# Reading side-chain substitutions in a minibinder against an HD domain protein

The starting design was a 67-residue minibinder that rested two helices and a loop against an HD domain-containing protein from Bacillota.

Target sequence: MIYTELTRKALMVAYKAHKDQLDKAGKPYIFHSYHLAEQMNDEYTCCTALLHDTVEDANVTIEAIRKMFPREVADAVELLTHDKHVPYMSYVKNLKSNPIAKKVKLADLKHNMDVSRFRGVSLTSQEKEAIRHRIATKYQPASDYLSR

Starting design: SQEAEDQFDFLVVFMEYYGGTDPEEHRRILEMFARFFPATFGGLSEEEAERVLRRARRRLRRRRAAR

Folding the sequences together gives this model.
């Protein structure tokens, strides 16, 4: 995590946007975004990691992001925003050419595939199978594609 | 200010999620927040830091009681 005025601003935007949102393990969603930012080693990738789902999941507009953040961050956040009318792998293909979006997406996929984040969570057999299925059919193929 | 209050609310959420009831973890988290938000949490004396932590712990107890 790089601590600057800009990353501080991104952190608070993300916190407010995700304030009542939980991840699939029942944890506050901001800590997923924070975990991704911890993996980043420059200001723009930190900001992008913190903001990456604010437009997709949390009622922040891309126009608001463009007003508050540099073009490079806003462009990457826009590429990371999945329009549900677009096939998932087409969305992944489109972001690969942007180095910031690619780096953030690879970290996002790695965290989504990290099953240790479900330690201490009571999961049914059906929920465990759904997690394994999503990893095998969605996350792993996307990660393999971006890593090529 | 409202910005400082939002940052304090975030400190409480962070302490709840990462710090549990451990006073040493709470102090470490406040030190991390001094790096995140130096205008709000930086440069605190030991006494000022303890006042912030007591306030945060009171807020956390109120959140737990309200569930």

Along the binder's first helix, F10, V13, F14, Y17 and Y18 covered a largely hydrophobic target surface made of L11, Y15, K27, P28, I30, F31 and Y34. Binder Q7 lay against target M12, and binder D6 formed a salt bridge with target K16. From the second helix and the following loop, binder R35, F36, F37 and P38 met target Y3, R8, L11, M12 and Y34.

All structures and binding effects described here were computed with a predictive model, and none was measured. Each step made one substitution in the reference, meaning the best design up to that point.

## 1. F36Y

F36Y, in the second helix, left predicted binding about the same and was not kept. Both rings lay against target Y3, L11 and Y34. Tyrosine added a hydrogen bond to target Y34 but lost the backbone hydrogen bond to target R8, so the two changes may have cancelled.

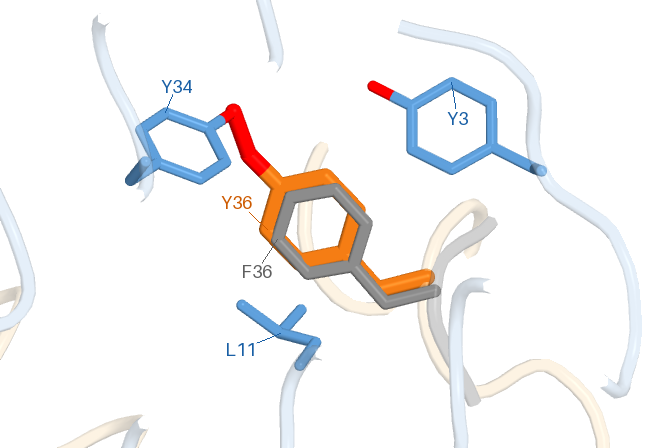
F36Y is shown with the old side chain in gray, the new one in orange, and target Y3, L11 and Y34 in blue. Throughout, dashed lines are the polar contacts of just the one model drawn; the text counts only contacts that most of the models share.

## 2. R35F

Next door, R35F made no appreciable difference to the prediction, and the starting design remained the reference. Arginine had leaned on target Y3. Phenylalanine gave up that contact and formed a backbone hydrogen bond to target R8, while binder D9 gained a salt bridge with target K19. New contacts did not guarantee a net benefit.

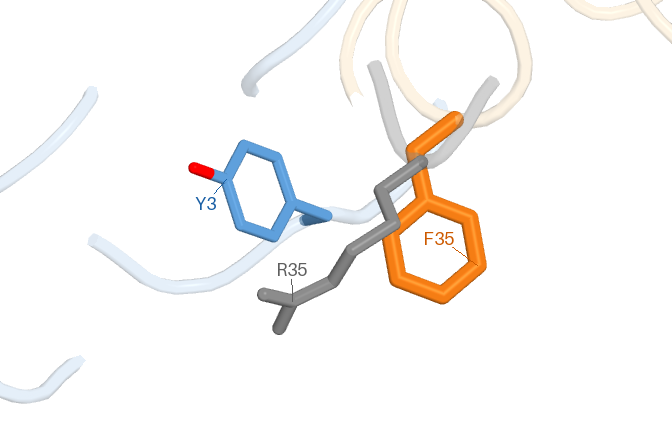
R35F is shown beside target Y3.

## 3. M32L

With M32L in the second helix, the design was predicted to bind better and became the reference. Methionine had only grazed target Y34, and leucine lightly touched both target Y3 and Y34. Binder R35 also gained a backbone hydrogen bond to target R8. With so little direct contact, leucine may have acted by helping to seat the helix.

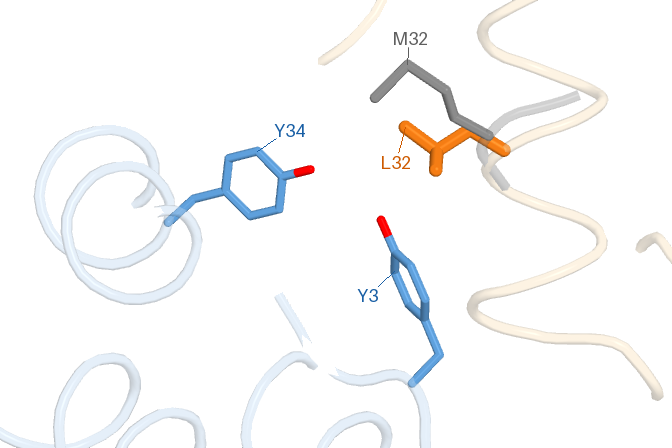
M32L appears with target Y3 and Y34.

## 4. F14I

F14I, in the first helix, was expected to hurt binding severely and was set aside. Phenylalanine had rested against target F31 and Y34. The variant could not be placed reliably on the target, leaving its contacts unknown. A shorter, beta-branched side chain plausibly could not replace a flat ring against these aromatic residues.

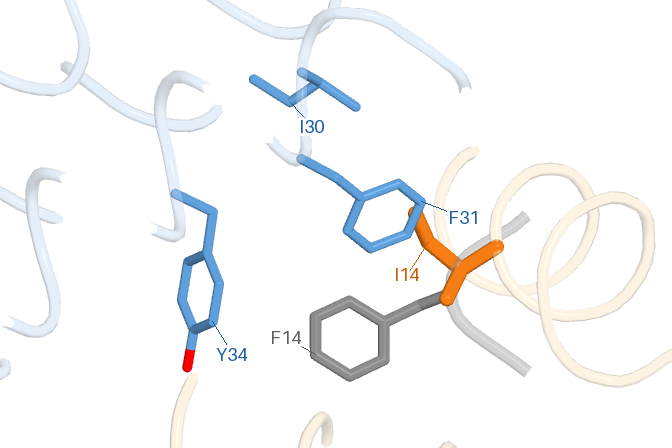
F14I is drawn with target I30, F31 and Y34.

## 5. L32W

Predicted binding was far worse with L32W, so leucine stayed in the second helix. Tryptophan made no consistent contact in place of the light touches on target Y3 and Y34, and binder R35 lost its backbone hydrogen bond to target R8. The bulky indole may have disturbed how the helix sat.

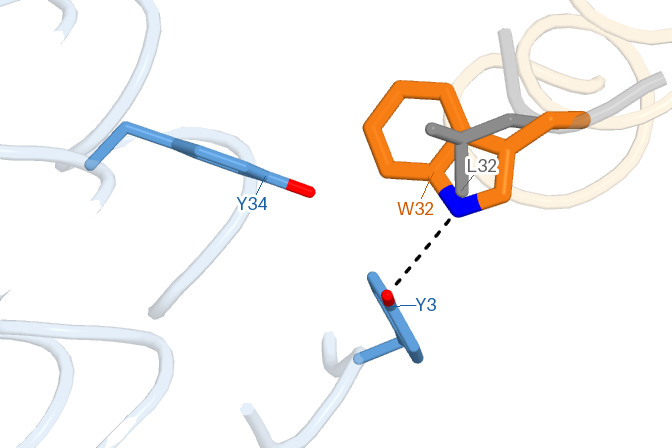
L32W is shown near target Y3 and Y34.

## 6. L32E

At the same position, L32E was predicted to bind about as well as the reference and was not adopted. Glutamate replaced leucine's glancing contacts with a hydrogen bond to target Y3. This suggested that the position could accept a polar side chain of moderate size.

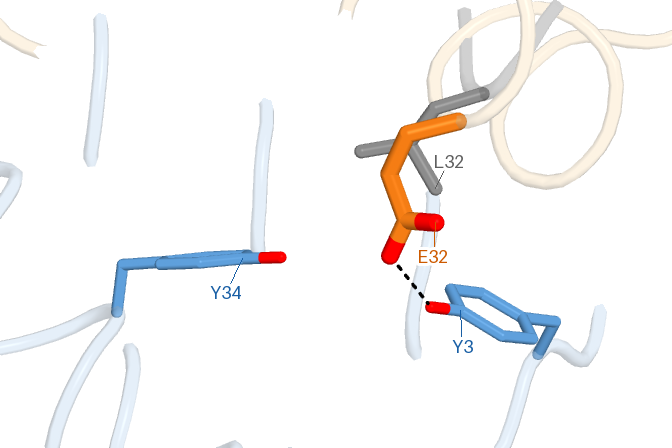
Target Y3 and Y34 are drawn beside L32E.

## 7. F10Y

The first-helix substitution F10Y was predicted to bind far worse and was dropped. Both rings touched target L11, Y15, I30 and F31, so the contacts alone did not explain the loss. One possibility was that the extra hydroxyl entered a snug hydrophobic site, where it had to shed water without finding a hydrogen-bonding partner.

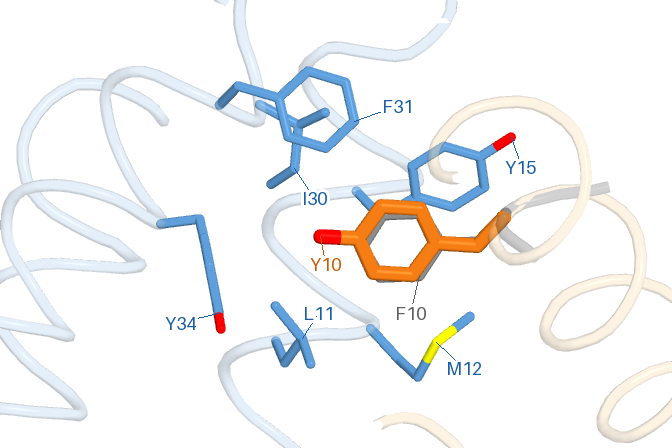
F10Y appears among target L11, M12, Y15, I30, F31 and Y34.

## 8. D9S

D9S, also in the first helix, was expected to hurt, and aspartate was retained. In the reference, it formed a salt bridge with target K19, whereas serine merely brushed target Y15. Removing the negative charge opposite that lysine was the likely cost.

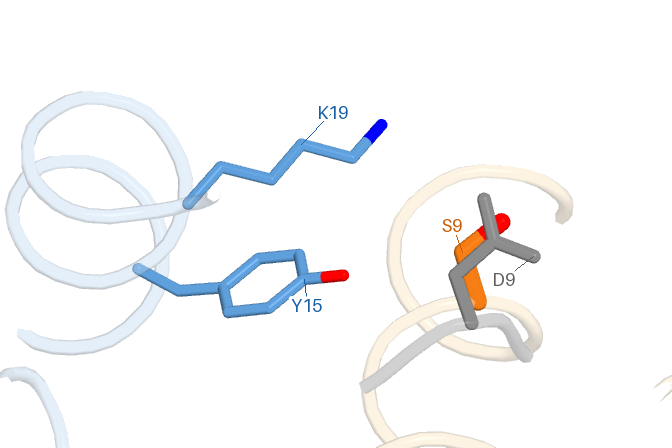
D9S is shown with target Y15 and K19.

## 9. Y18K

Farther along the first helix, Y18K was expected to help, and it joined M32L in the reference. Lysine lay against target F31 as tyrosine had, while binder F10 lost its contact with that ring. These contacts did not account for the gain. Lysine's long hydrocarbon stem could, however, have supplied the packing while leaving its charged tip in water.

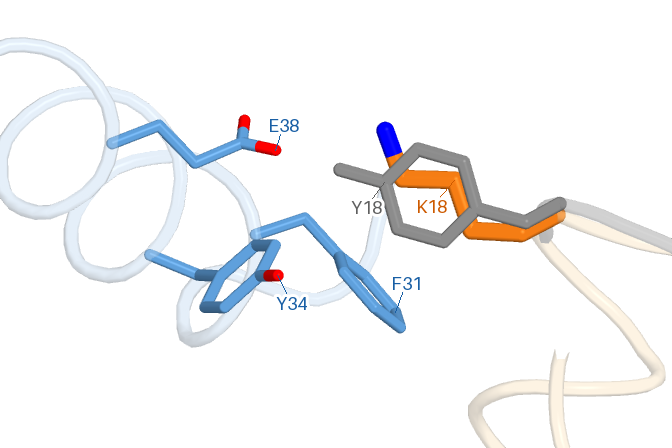
Y18K is drawn with target F31, Y34 and E38.

## 10. F37E

In the loop, F37E made predicted binding much worse and was discarded. Phenylalanine had covered target L11 and M12, but glutamate only skimmed target R8 and M12. A charged group probably suited this nonpolar patch poorly, and a new salt bridge between binder E3 and target K16 did not compensate.

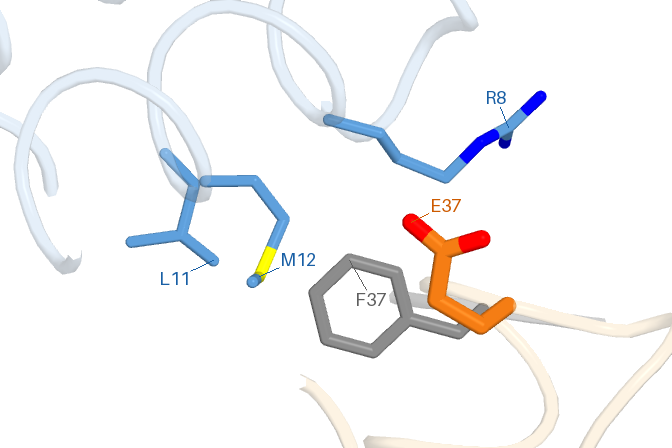
F37E appears beside target R8, L11 and M12.

## 11. F36Y

Tried again with L32 and K18 in place, F36Y was predicted to be neutral, leaving the reference unchanged. Tyrosine kept the contacts with target Y3, L11 and Y34 and also reached target M1. As before, it exchanged the backbone hydrogen bond to target R8 for a hydrogen bond to target Y34, apparently an even trade.

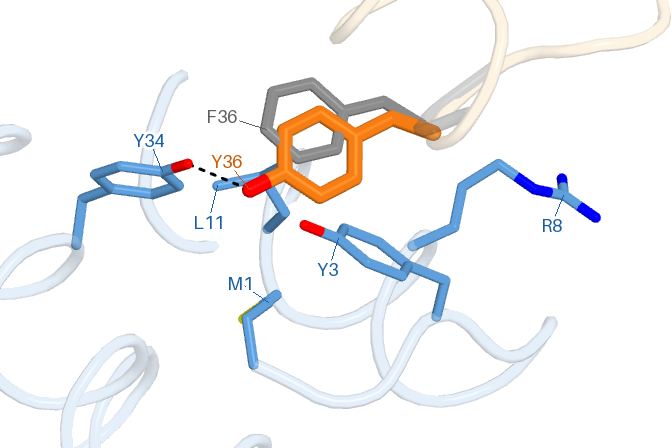
F36Y is shown with target M1, Y3, R8, L11 and Y34.

## 12. Y17Q

Y17Q, in the first helix, was expected neither to help nor to hurt, and tyrosine stayed. Glutamine lay against the same target residues, K27, P28 and F31. An aromatic ring therefore seemed unnecessary for covering this part of the surface.

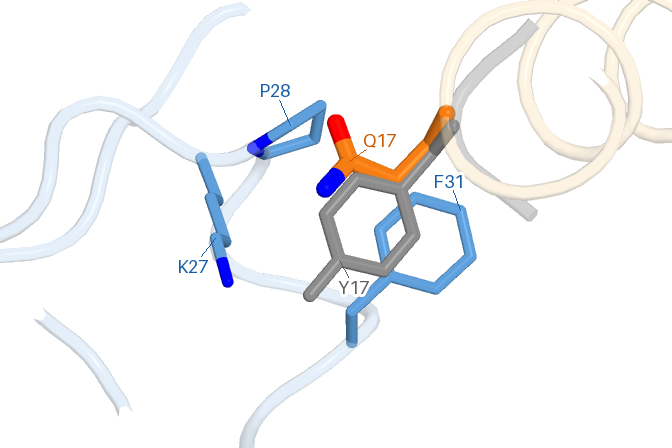
Y17Q is drawn beside target K27, P28 and F31.

## 13. F10N

With F10N in the first helix, the design was predicted to bind far worse and was not kept. Phenylalanine had nestled against target L11, Y15 and I30, while the variant yielded no dependable bound arrangement. Asparagine was probably too small and polar to serve this hydrophobic site.

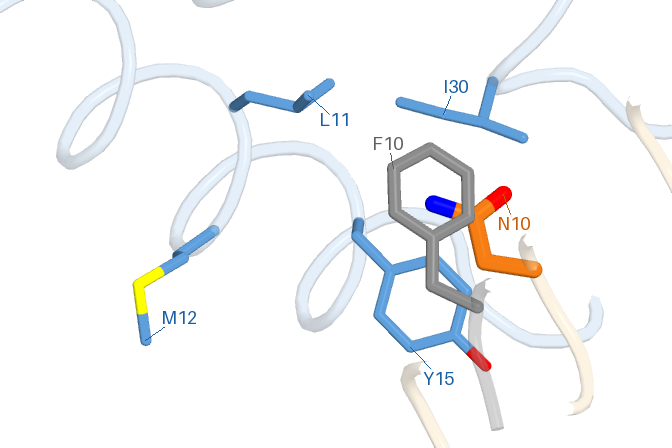
F10N appears with target L11, M12, Y15 and I30.

## 14. Q7L

Early in the first helix, Q7L was expected to hurt, so glutamine remained. Either side chain touched target M12, but contacts shifted elsewhere. Binder D9 lost its salt bridge with target K19, binder K18 gained one with target E38, and binder F36 exchanged packing against target Y34 for target R8. Leucine may have nudged the whole binder into a less favorable position.

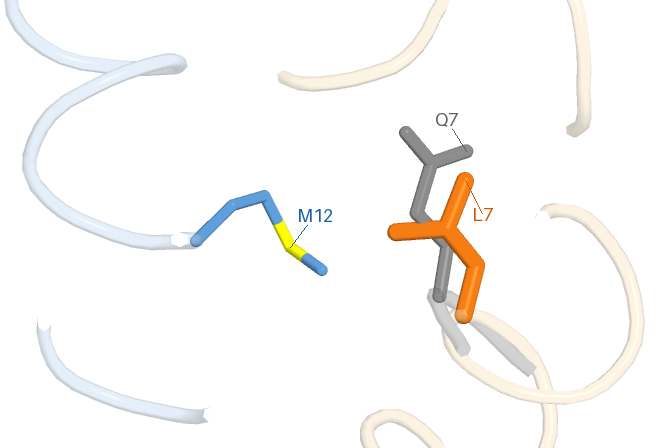
Q7L is shown next to target M12.

## 15. Y17F

Predicted binding held about steady with Y17F, which was not carried forward. Phenylalanine kept the first helix in touch with target P28 and F31 but no longer reached target K27. Neither that contact nor the tyrosine hydroxyl appeared to contribute much.

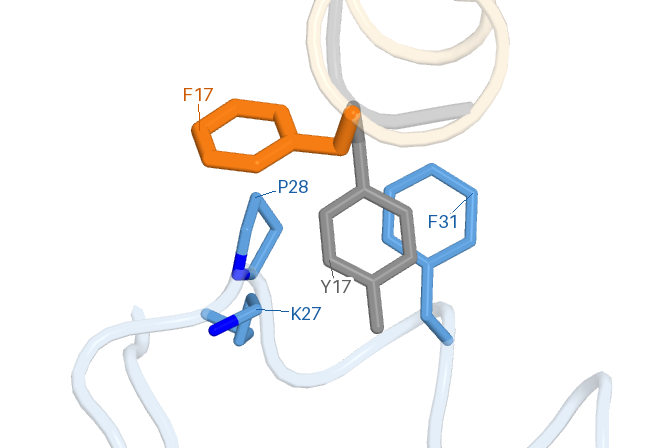
Target K27, P28 and F31 are drawn with Y17F.

## 16. F37I

The loop variant F37I was predicted to bind worse, and the reference stood. Isoleucine made only faint contact with target R8 and M12, where phenylalanine had lain against target L11 and M12. Hydrophobic character alone seemed insufficient without the ring's reach and flat shape.

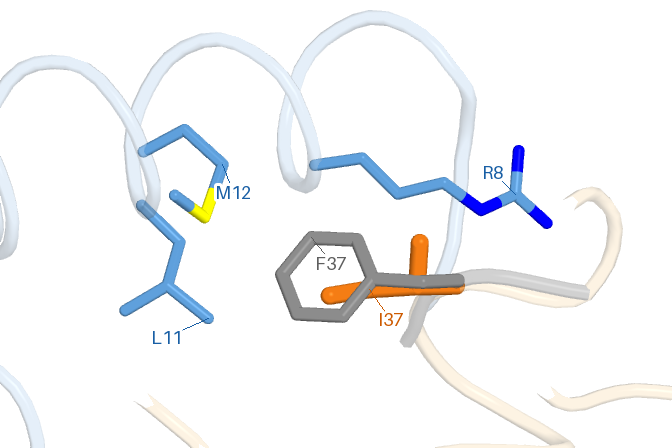
F37I is shown beside target R8, L11 and M12.

## 17. F10V

F10V, back in the first helix, was expected to hurt and was set aside. Valine touched target M12 and Y15 but missed target L11 and I30, suggesting an underfilled site. Binder D9 also lost its salt bridge with target K19, and binder F36 moved off target Y34 and onto target T7 and R8.

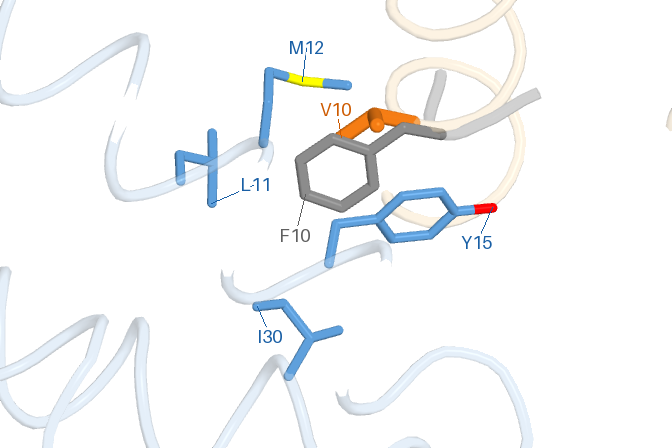
F10V appears among target L11, M12, Y15 and I30.

## 18. F36L

With F36L in the second helix, the design was predicted to bind better and became the reference. Leucine preserved the packing against target Y3 and L11 and the backbone hydrogen bond to target R8, while trading target Y34 for M1. Binder L32 lost contact with target Y3. The smaller aliphatic side chain may have fitted this corner more comfortably than either aromatic ring.

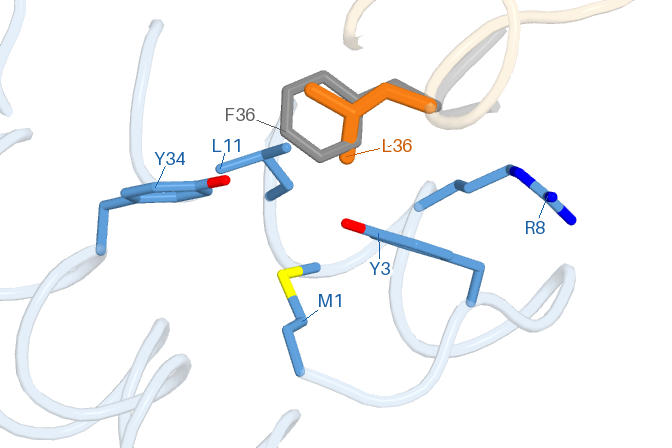
F36L is drawn with target M1, Y3, R8, L11 and Y34.

## 19. V13A

V13A, in the first helix, was expected to hurt greatly, so valine was retained. It had pressed against target P28 and F31, whereas alanine scarcely reached target Y15 and F31. Binder Y17, K18 and R35 lost their packing against target P28, F31 and Y3, respectively. New contacts from binder D6 to target K16 and binder F10 to target F31 did not make up the difference. Valine's bulk seemed to support the surrounding interface.

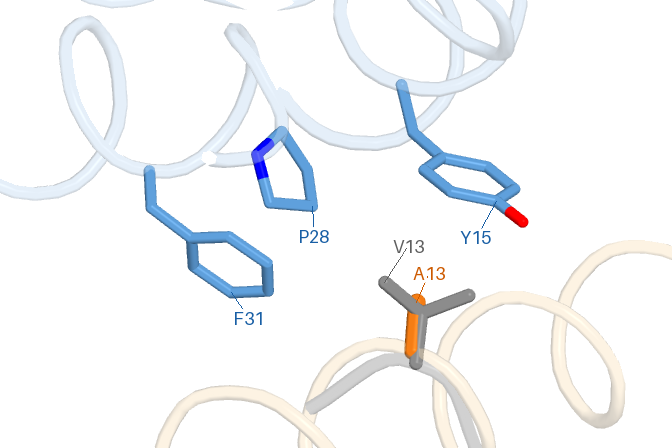
V13A is shown with target Y15, P28 and F31.

## The final design and what the target favored

The best design of the series carried Y18K+M32L+F36L. It was predicted to bind far better than the starting design, and its interface was modelled with confidence.

Final design: SQEAEDQFDFLVVFMEYKGGTDPEEHRRILELFARLFPATFGGLSEEEAERVLRRARRRLRRRRAAR

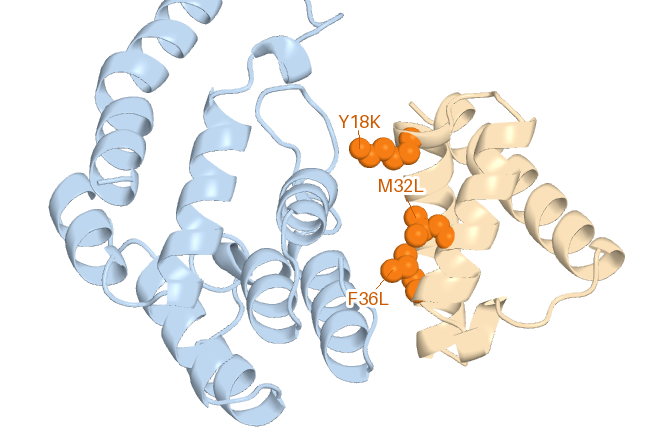
The whole final complex is shown with the target in pale blue, the binder in pale orange, and the side chains of Y18K+M32L+F36L as orange spheres.

The predictions favored a closely fitted hydrophobic center carried by four binder positions. F10 lay against target L11, Y15 and I30, V13 against target P28 and F31, F14 against target F31 and Y34, and F37 against target L11 and M12. Phenylalanine was preferred over every alternative tried at positions 10, 14 and 37, and valine over alanine at 13. Beside this center, the predictions favored an acidic residue at binder position 9, facing target K19, and glutamine over leucine at 7.

The surrounding binder positions allowed more choice. Lysine was favored over tyrosine at 18, and leucine over aromatic rings at 36. Position 32 suited a medium-sized side chain, either leucine or glutamate, while 17 and 35 tolerated the replacements tried. By these predictions, the changes to avoid were shrinking the central hydrophobic side chains, adding a hydroxyl or charge among them, removing the charge at 9, and placing a bulky ring at 32.